A protein surface that mixes hydrocarbon with charge poses a chemical dilemma. Burying nonpolar side chains is favorable, but stripping water from their polar neighbors is costly unless the binder supplies new partners. The largely helical site considered here, on the transcription antitermination protein NusB from Rhodobacterales, is such a surface.

The target sequence: MIKKNIHAEKNVSKAVSRLYTVQALFQMESDNITLEQVLSEFTNYRDKENHKLNNFVKADLALFRQILRKTIEKQSSIDQSIEGLLKEGWPIERIDPILRSIFRAACSELLLGTPPKVVINEYLDIAKAFFPAGKQCQLANGVLDALAKNIMVKENS

The starting binder, a nanobody: QVQLQESGGGLVQPGGSLRLSCAASGRGIRIFFASWFRQAPGKEREFVAVASWSGRSTFYADSVQGRFTVSRDDAKNTVYLQMNSLKPEDTAVYYCAIIAATQGSFDLDYWGQGTQVTVSS

Here is the predicted structure of the unmutated complex.
Amino acid sequence: MIKKNIHAEKNVSKAVSRLYTVQALFQMESDNITLEQVLSEFTNYRDKENHKLNNFVKADLALFRQILRKTIEKQSSIDQSIEGLLKEGWPIERIDPILRSIFRAACSELLLGTPPKVVINEYLDIAKAFFPAGKQCQLANGVLDALAKNIMVKENS
Amino acid sequence: QVQLQESGGGLVQPGGSLRLSCAASGRGIRIFFASWFRQAPGKEREFVAVASWSGRSTFYADSVQGRFTVSRDDAKNTVYLQMNSLKPEDTAVYYCAIIAATQGSFDLDYWGQGTQVTVSS
Repeated sequence: MIKKNIHAEKNVSKAVSRLYTVQALFQMESDNITLEQVLSEFTNYRDKENHKLNNFVKADLALFRQILRKTIEKQSSIDQSIEGLLKEGWPIERIDPILRSIFRAACSELLLGTPPKVVINEYLDIAKAFFPAGKQCQLANGVLDALAKNIMVKENS
Repeated sequence: QVQLQESGGGLVQPGGSLRLSCAASGRGIRIFFASWFRQAPGKEREFVAVASWSGRSTFYADSVQGRFTVSRDDAKNTVYLQMNSLKPEDTAVYYCAIIAATQGSFDLDYWGQGTQVTVSS
């Protein structure tokens, strides 16, 4: 009972951090703001308005920072990996910007060593929340699955 | 921009049931998590329940496990707390809290104004 509740709480905290990372990546692109600016805004928002009311549904800030920094560090190779999985002639700039952010965060978390099944399921959940109509979720499932397989091949080479 | 309205509170006898509702409104709202907290007079606010919108993750405080159930209606952007076998110690103001995205904002955490539940013989 107690061990099960601690595990569930950690899983929720990680899921919240993944959502915040996707939102942060989207905002950085749409508002043309730096990594340090978005980290500062995230921290100030949490401290000023909701700190005492959000004590339970608390993001895993370490995971959030790790994914966000990895995405910026490896952006070129991450984007190339994603673009290679899109249909011929379909540039990464033409997919929905939220889908792009989801794929970037997922690829980064794979590089950080999170188990591929976890990454696929968690980022697909985010995609389903933004795109309940289905076609973008089918694309997301295919791309996430392929990213996971490609990262595993690279790590073994 | 995002507003949460709790409803369904009231006075109920021990052993009774209530269903709380939390309706979320906001342009382009996408809900990811919904949670319930409660605060009894003179006590600190405590966690009651949380559910992901996908249904993949849920968990409940030990004090309500098996008696309370979180559910949702996607079409109405509404989350529910079904409270069964109510006890006097369940008396509190119940708050809905959500994690949701809206267009162009970092504001992900939203909090309702509360609804009173009183369990008294």

All structures and binding effects described here are computed, not measured. Numbering runs sequentially along each chain and follows no antibody scheme. Residues belong to the binder unless assigned to NusB or the target.

Initially, Phe32 and Phe33 in CDR1, the first binding loop, cover nonpolar target residues including Val12, Val16 and Leu19. Arg56 in CDR2 pairs with target Asp125, and Phe106 in CDR3 lies against target Ala24, Gln27 and Val38. Each variant is built from and compared with the baseline, the best design so far.

With Ser54Tyr+Arg56Phe+Ser57Met in CDR2, the binder is predicted to bind much less readily. Two serines that only graze NusB become bulky, and the arginine that pairs with target Asp125 is removed. The variant yields no reliable pose, so crowding and lost charge pairing are only possible explanations. The baseline stands.

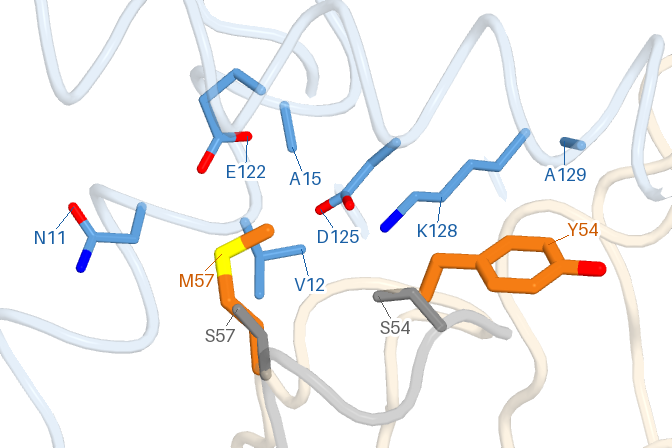
Ser54Tyr and Ser57Met near target Val12, Asp125 and Lys128, with old side chains gray, new ones orange and target residues blue. Here and below, any dashes link polar atoms that lie close in one sampled model; only those that persist from model to model count as bonds in the text.

Ser54Glu+Gly104Asn+Phe106Leu gives a binder predicted to be on par with the baseline. The pose shifts, and Leu106 settles against target Gln23, Phe26, Ile98 and Phe130, with a backbone hydrogen bond to that glutamine. Neither Glu54 nor Asn104 finds a lasting partner. One set of contacts seems to replace another of similar worth, and the substitutions are not kept.

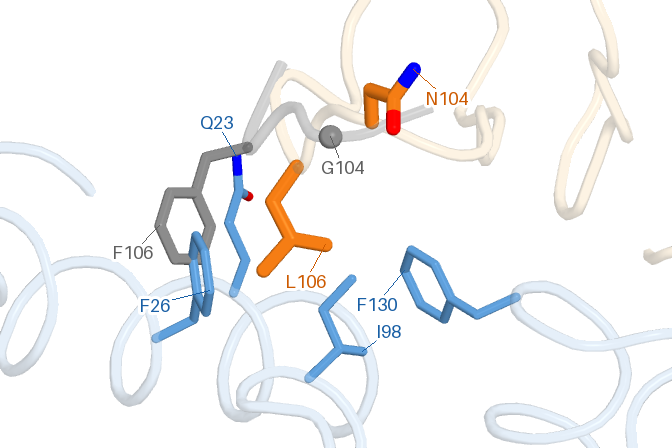
Phe106Leu and Gly104Asn by target Gln23, Phe26, Ile98 and Phe130, with the old binder laid onto the new pose.

Computationally, the binder carrying Phe32Leu+Phe33Trp+Ser54His binds unfavorably compared with the baseline. It gives up the ring that covers target Leu19, Ile126, Ala129 and Phe130 and enlarges the one facing target Val12, Ala15 and Val16. CDR1 may fit less well, but there is no trustworthy pose to check, and the variant is dropped.

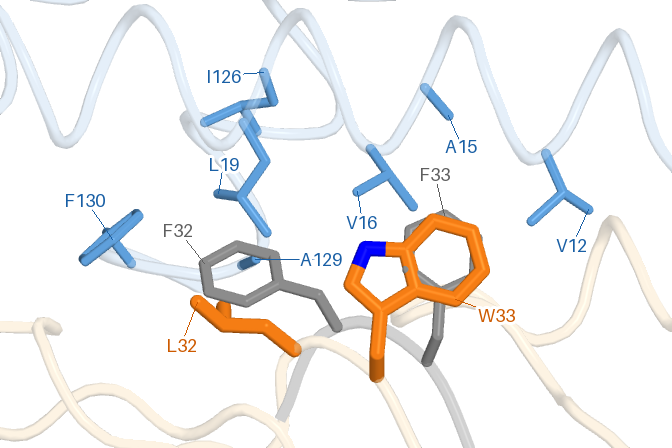
Phe32Leu and Phe33Trp beside target Val12, Val16, Leu19 and Ile126.

Gln103Tyr+Phe106Arg in CDR3 is a large predicted gain for binding. Gln103 has no stable partner, whereas Tyr103 lies against target Phe26, Ile98 and Phe130. Arg106 abandons the old phenylalanine's packing, and elsewhere Arg30 gains a hydrogen bond to the backbone of target Phe130. Covering a nonpolar patch with a ring plausibly helps, although neither substitution is tested alone. This becomes the baseline.

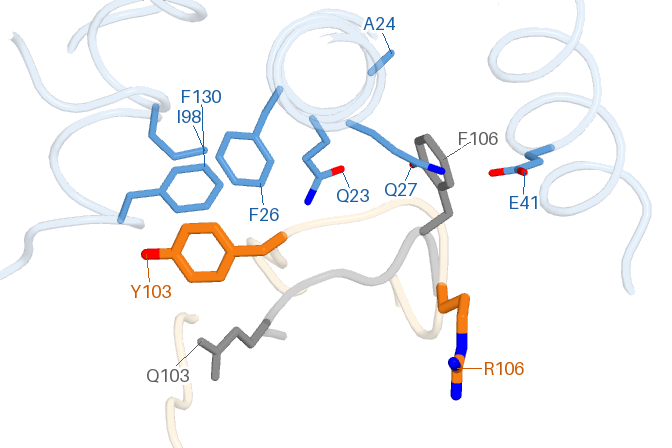
Gln103Tyr and Phe106Arg with target Phe26, Gln27, Glu41, Ile98 and Phe130.

Given Phe33Ile+Trp53Leu+Ser54Phe, the binder is expected to bind more readily. Ile33 meets target Val12 and Val16, matching branched hydrocarbon with its like. In CDR2, Leu53 reaches target Asp125, where tryptophan has no steady contact. Phe54 trades the serine's hydrogen bond to that aspartate for packing against it and target Lys128. Better shape matching may outweigh the loss of this bond and of the one from Arg30. All three substitutions carry forward.

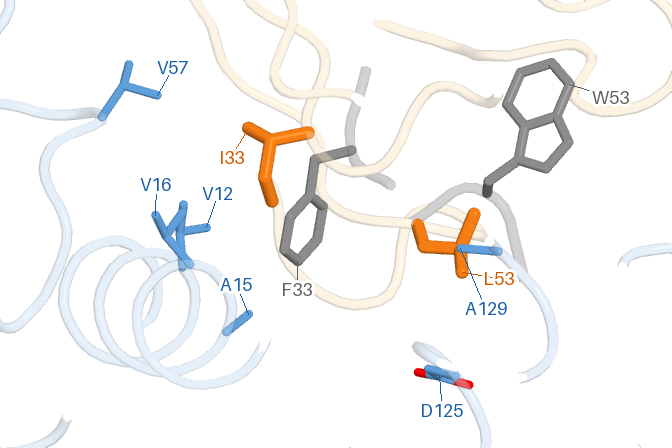
Phe33Ile and Trp53Leu with target Val12, Val16 and Asp125.

Arg30Lys+Arg106Asn yields a binder that probably matches the baseline in modelled binding. Lys30 still touches target Ala129 but leaves target Pro132. Arg106, which in the current baseline forms salt bridges with target Asp31 and Glu41, gives way to an asparagine hydrogen-bonded to target Gln27. New contacts between Leu108 and target Tyr45 may compensate. The baseline is unchanged.

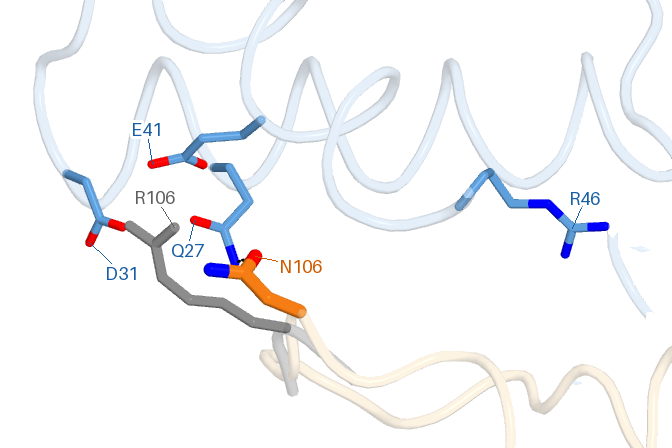
Arg106Asn among target Gln27, Asp31, Glu41 and Arg46.

In the calculations, Phe59Trp+Tyr103Phe compares very unfavorably with the baseline. The larger Trp59 loses touch with target Val12. Tyr103 by now hydrogen-bonds to target Asp96, which phenylalanine cannot do without a hydroxyl, and the backbone hydrogen bond between Ser105 and target Gln23 also disappears. Either substitution could be responsible, and both are discarded.

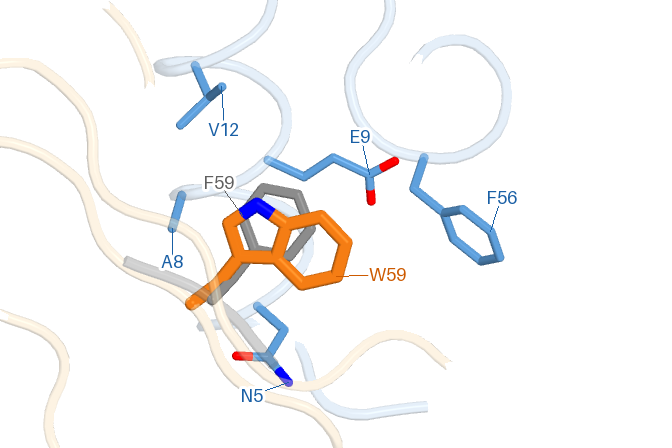
Phe59Trp against target Asn5, Ala8, Glu9 and Val12.

Arg30Ser+Ser57Asp+Thr102Arg is a computed gain for binding. Ser30 hydrogen-bonds to the backbone of target Ala129, where arginine only packs. Asp57 keeps the contact with target Ala8 and adds a hydrogen bond to target Asn11, while Arg102, like the threonine, merely brushes target Phe130. Short polar groups finding partners offer a reasonable explanation, and the three together form the new baseline.

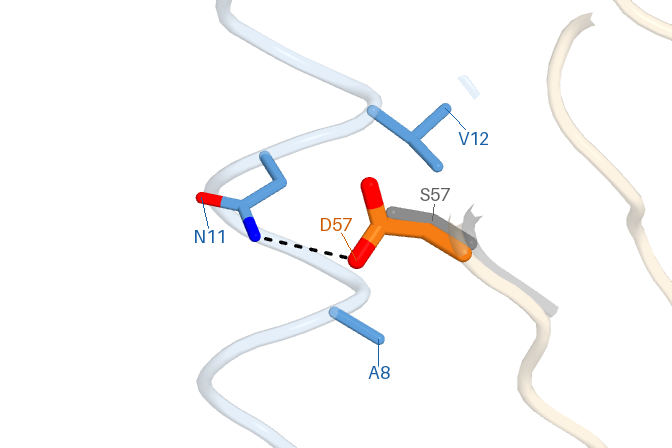
Ser57Asp beside target Ala8, Asn11 and Val12.

With Ser35Glu+Asp109Thr, the binder is predicted to engage NusB far less readily. Both original residues lie by target Leu53, Ser35 marginally and Asp109 packed against it. A glutamate could be costly to bury beside that leucine, but no dependable pose emerges to support the idea. Neither change is retained.

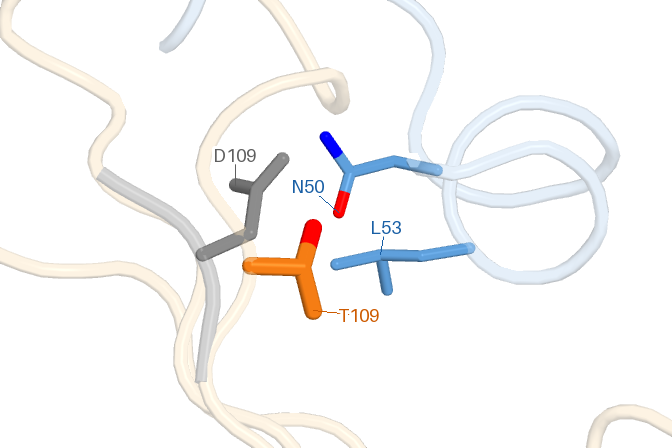
Asp109Thr near target Asn50 and Leu53, with the variant laid onto the earlier design's pose.

Ile33Leu+Ala97Leu makes what is predicted to be a much poorer binder, and is set aside. Leu33 holds target Val12 but loses target Val16. Leu97 loses the alanine's contact with target Leu53, and framework Phe37 parts from target Phe56. Both substitutions remain nonpolar, which suggests that branching and size matter here as well.

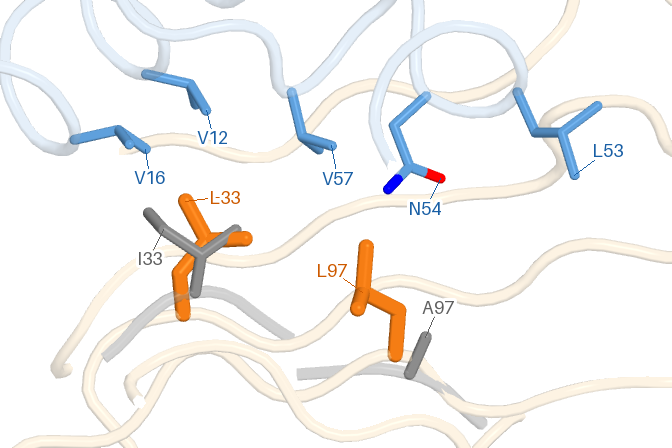
Ile33Leu and Ala97Leu with target Val12, Val16, Leu53 and Val57.

As modelled, the binder carrying Phe54Leu+Asp57Ser+Ala101Val binds less favorably than the baseline. Leu54 only skims target Asp125 and Lys128, and Ser57 lacks the hydrogen bond to target Asn11. Val101 adds a contact with target Leu19, apparently too little to offset the losses, so the baseline stays.

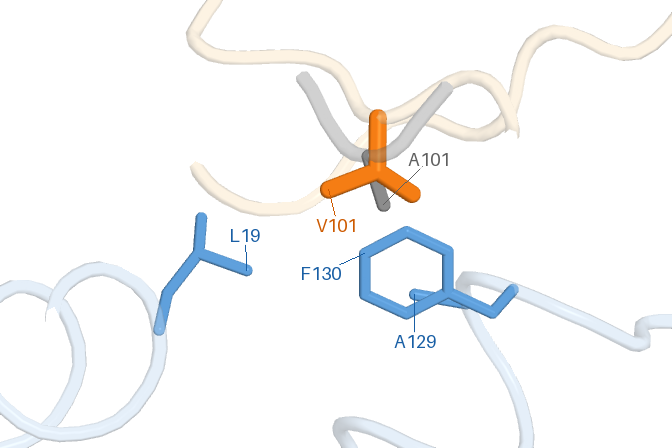
Ala101Val beside target Leu19, Ala129 and Phe130.

Asp57Thr+Tyr103Val+Ser105Gly is a large predicted loss for binding. Each position gives up a hydrogen bond, to target Asn11, Asp96 and Gln23 respectively. Thr57 and Val103 still find nonpolar neighbors, but these seem a poor exchange, and glycine may also loosen CDR3. The variant is rejected.

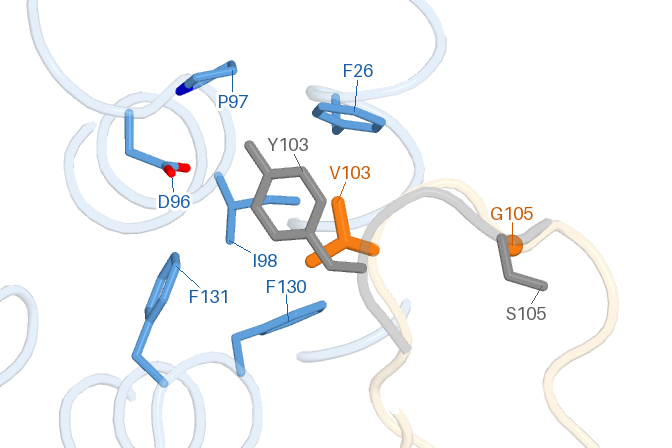
Tyr103Val and Ser105Gly near target Phe26, Asp96, Ile98 and Phe131.

Once it carries Phe32Ser+Arg56Lys+Asp109Ile, the binder is expected to bind much less readily. Phe32 covers target Ala15, Leu19 and Ile126, whereas serine scarcely reaches the leucine. Lys56 pairs with target Glu122 as well as Asp125, and Ile109 leaves target Leu53 for target Glu49 and Phe56. Losing the ring is a plausible cause, though not an isolated one. None is adopted.

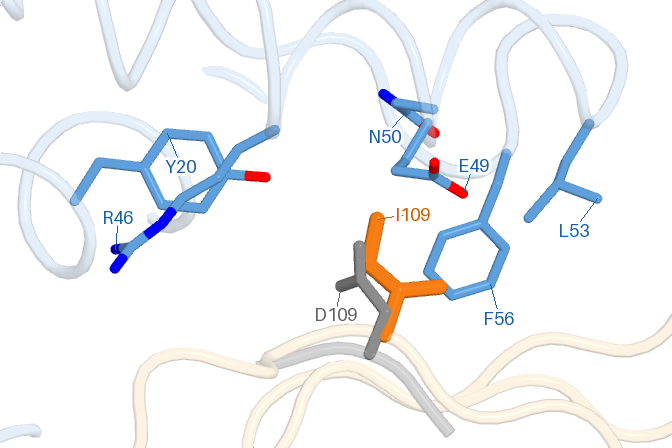
Asp109Ile among target Tyr20, Glu49, Leu53 and Phe56.

Val50Phe+Asp57Tyr+Leu108Arg produces a far poorer binder by prediction, and is not pursued. Phe50 adds a contact with target Val12, and Tyr57 hydrogen-bonds to target Glu122 in place of Asn11. Arg108 lies against target Asn50, forfeiting the leucine's packing with target Tyr20, and the Ser105 backbone bond is lost. The larger side chains may be making new contacts at the expense of better ones.

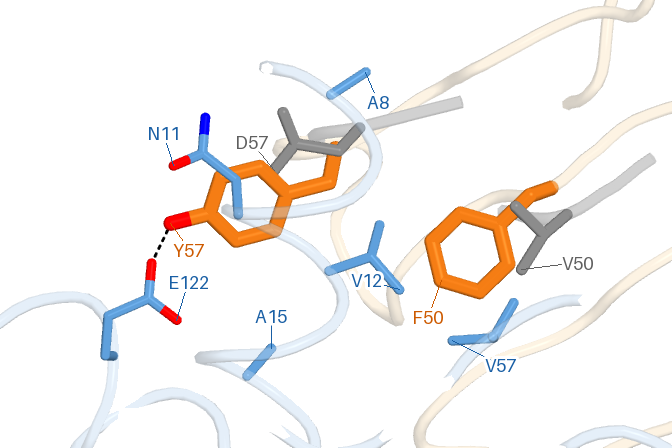
Asp57Tyr and Val50Phe with target Asn11, Val12, Val57 and Glu122.

Computationally, Ser30Phe+Ser105Ala compares unfavorably with the baseline. Ala105 preserves the backbone hydrogen bond to target Gln23, which needs no serine hydroxyl. Phe30 still touches target Ala129 but no longer bonds to its backbone. That points tentatively to position 30, and the baseline keeps both serines.

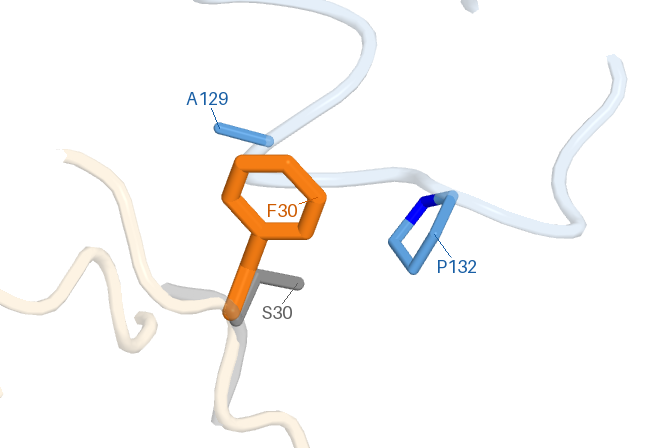
Ser30Phe next to target Ala129 and Pro132.

Phe59Leu+Arg102Phe is a large computed loss for binding, and is not kept. Leu59 touches target Asn5, Ala8 and Glu9 but, like tryptophan earlier, misses target Val12. Phe102 makes only glancing contacts, and the bond between Ser105 and target Gln23 disappears. The damage could lie in either loop.

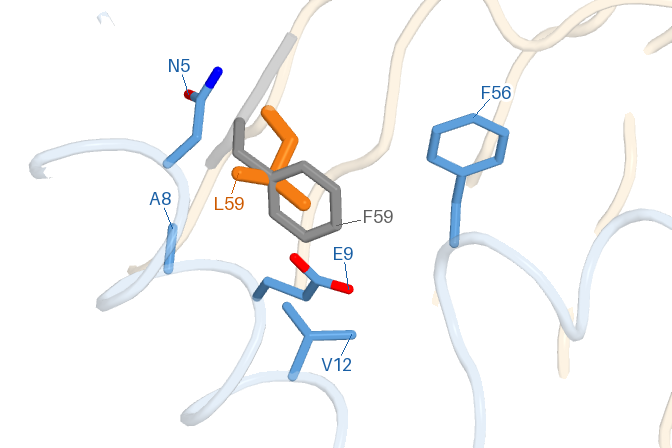
Phe59Leu against target Asn5, Ala8, Glu9 and Val12.

The best design overall is Arg30Ser+Phe33Ile+Trp53Leu+Ser54Phe+Ser57Asp+Thr102Arg+Gln103Tyr+Phe106Arg. It is predicted to bind far better than the starting nanobody, and its interface is modelled with confidence.

Its sequence: QVQLQESGGGLVQPGGSLRLSCAASGRGISIFIASWFRQAPGKEREFVAVASLFGRDTFYADSVQGRFTVSRDDAKNTVYLQMNSLKPEDTAVYYCAIIAARYGSRDLDYWGQGTQVTVSS

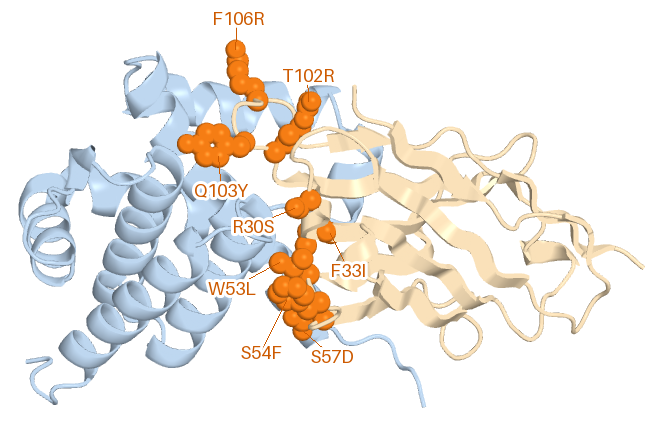
The whole final complex, with NusB pale blue, the binder pale orange and side chains that differ from the start as orange spheres.

Against this target, the predictions favor closely fitted nonpolar side chains, although combined substitutions leave each position's role an inference. Phe32 supplies a ring for target Ala15, Leu19 and Ile126, while Ile33 spans target Val12 and Val16, and Phe59 also reaches the first of those valines. Phe54 covers target Asp125 and Lys128, and Leu108 meets target Tyr20. A small Ala97 and framework aromatics line the patch formed by target Leu53 and Phe56.

They also favor polar groups with definite partners. Tyr103 offers a ring to target Ile98 and Phe131 and a hydrogen bond to target Asp96. Ser30 bonds to the backbone of target Ala129, Asp57 to target Asn11, and the backbone at 105 to target Gln23. Arg56 and Arg106 pair with target Asp125 and Glu41 respectively, though Arg106 appears replaceable.

The predictions discourage shrinking the rings at 32 and 54, resizing the one at 59, removing the hydroxyl at 103, and placing bulk at 97 or charge at 35 and 108. Even conservative swaps call for caution, and a new contact is best judged alongside whatever it displaces.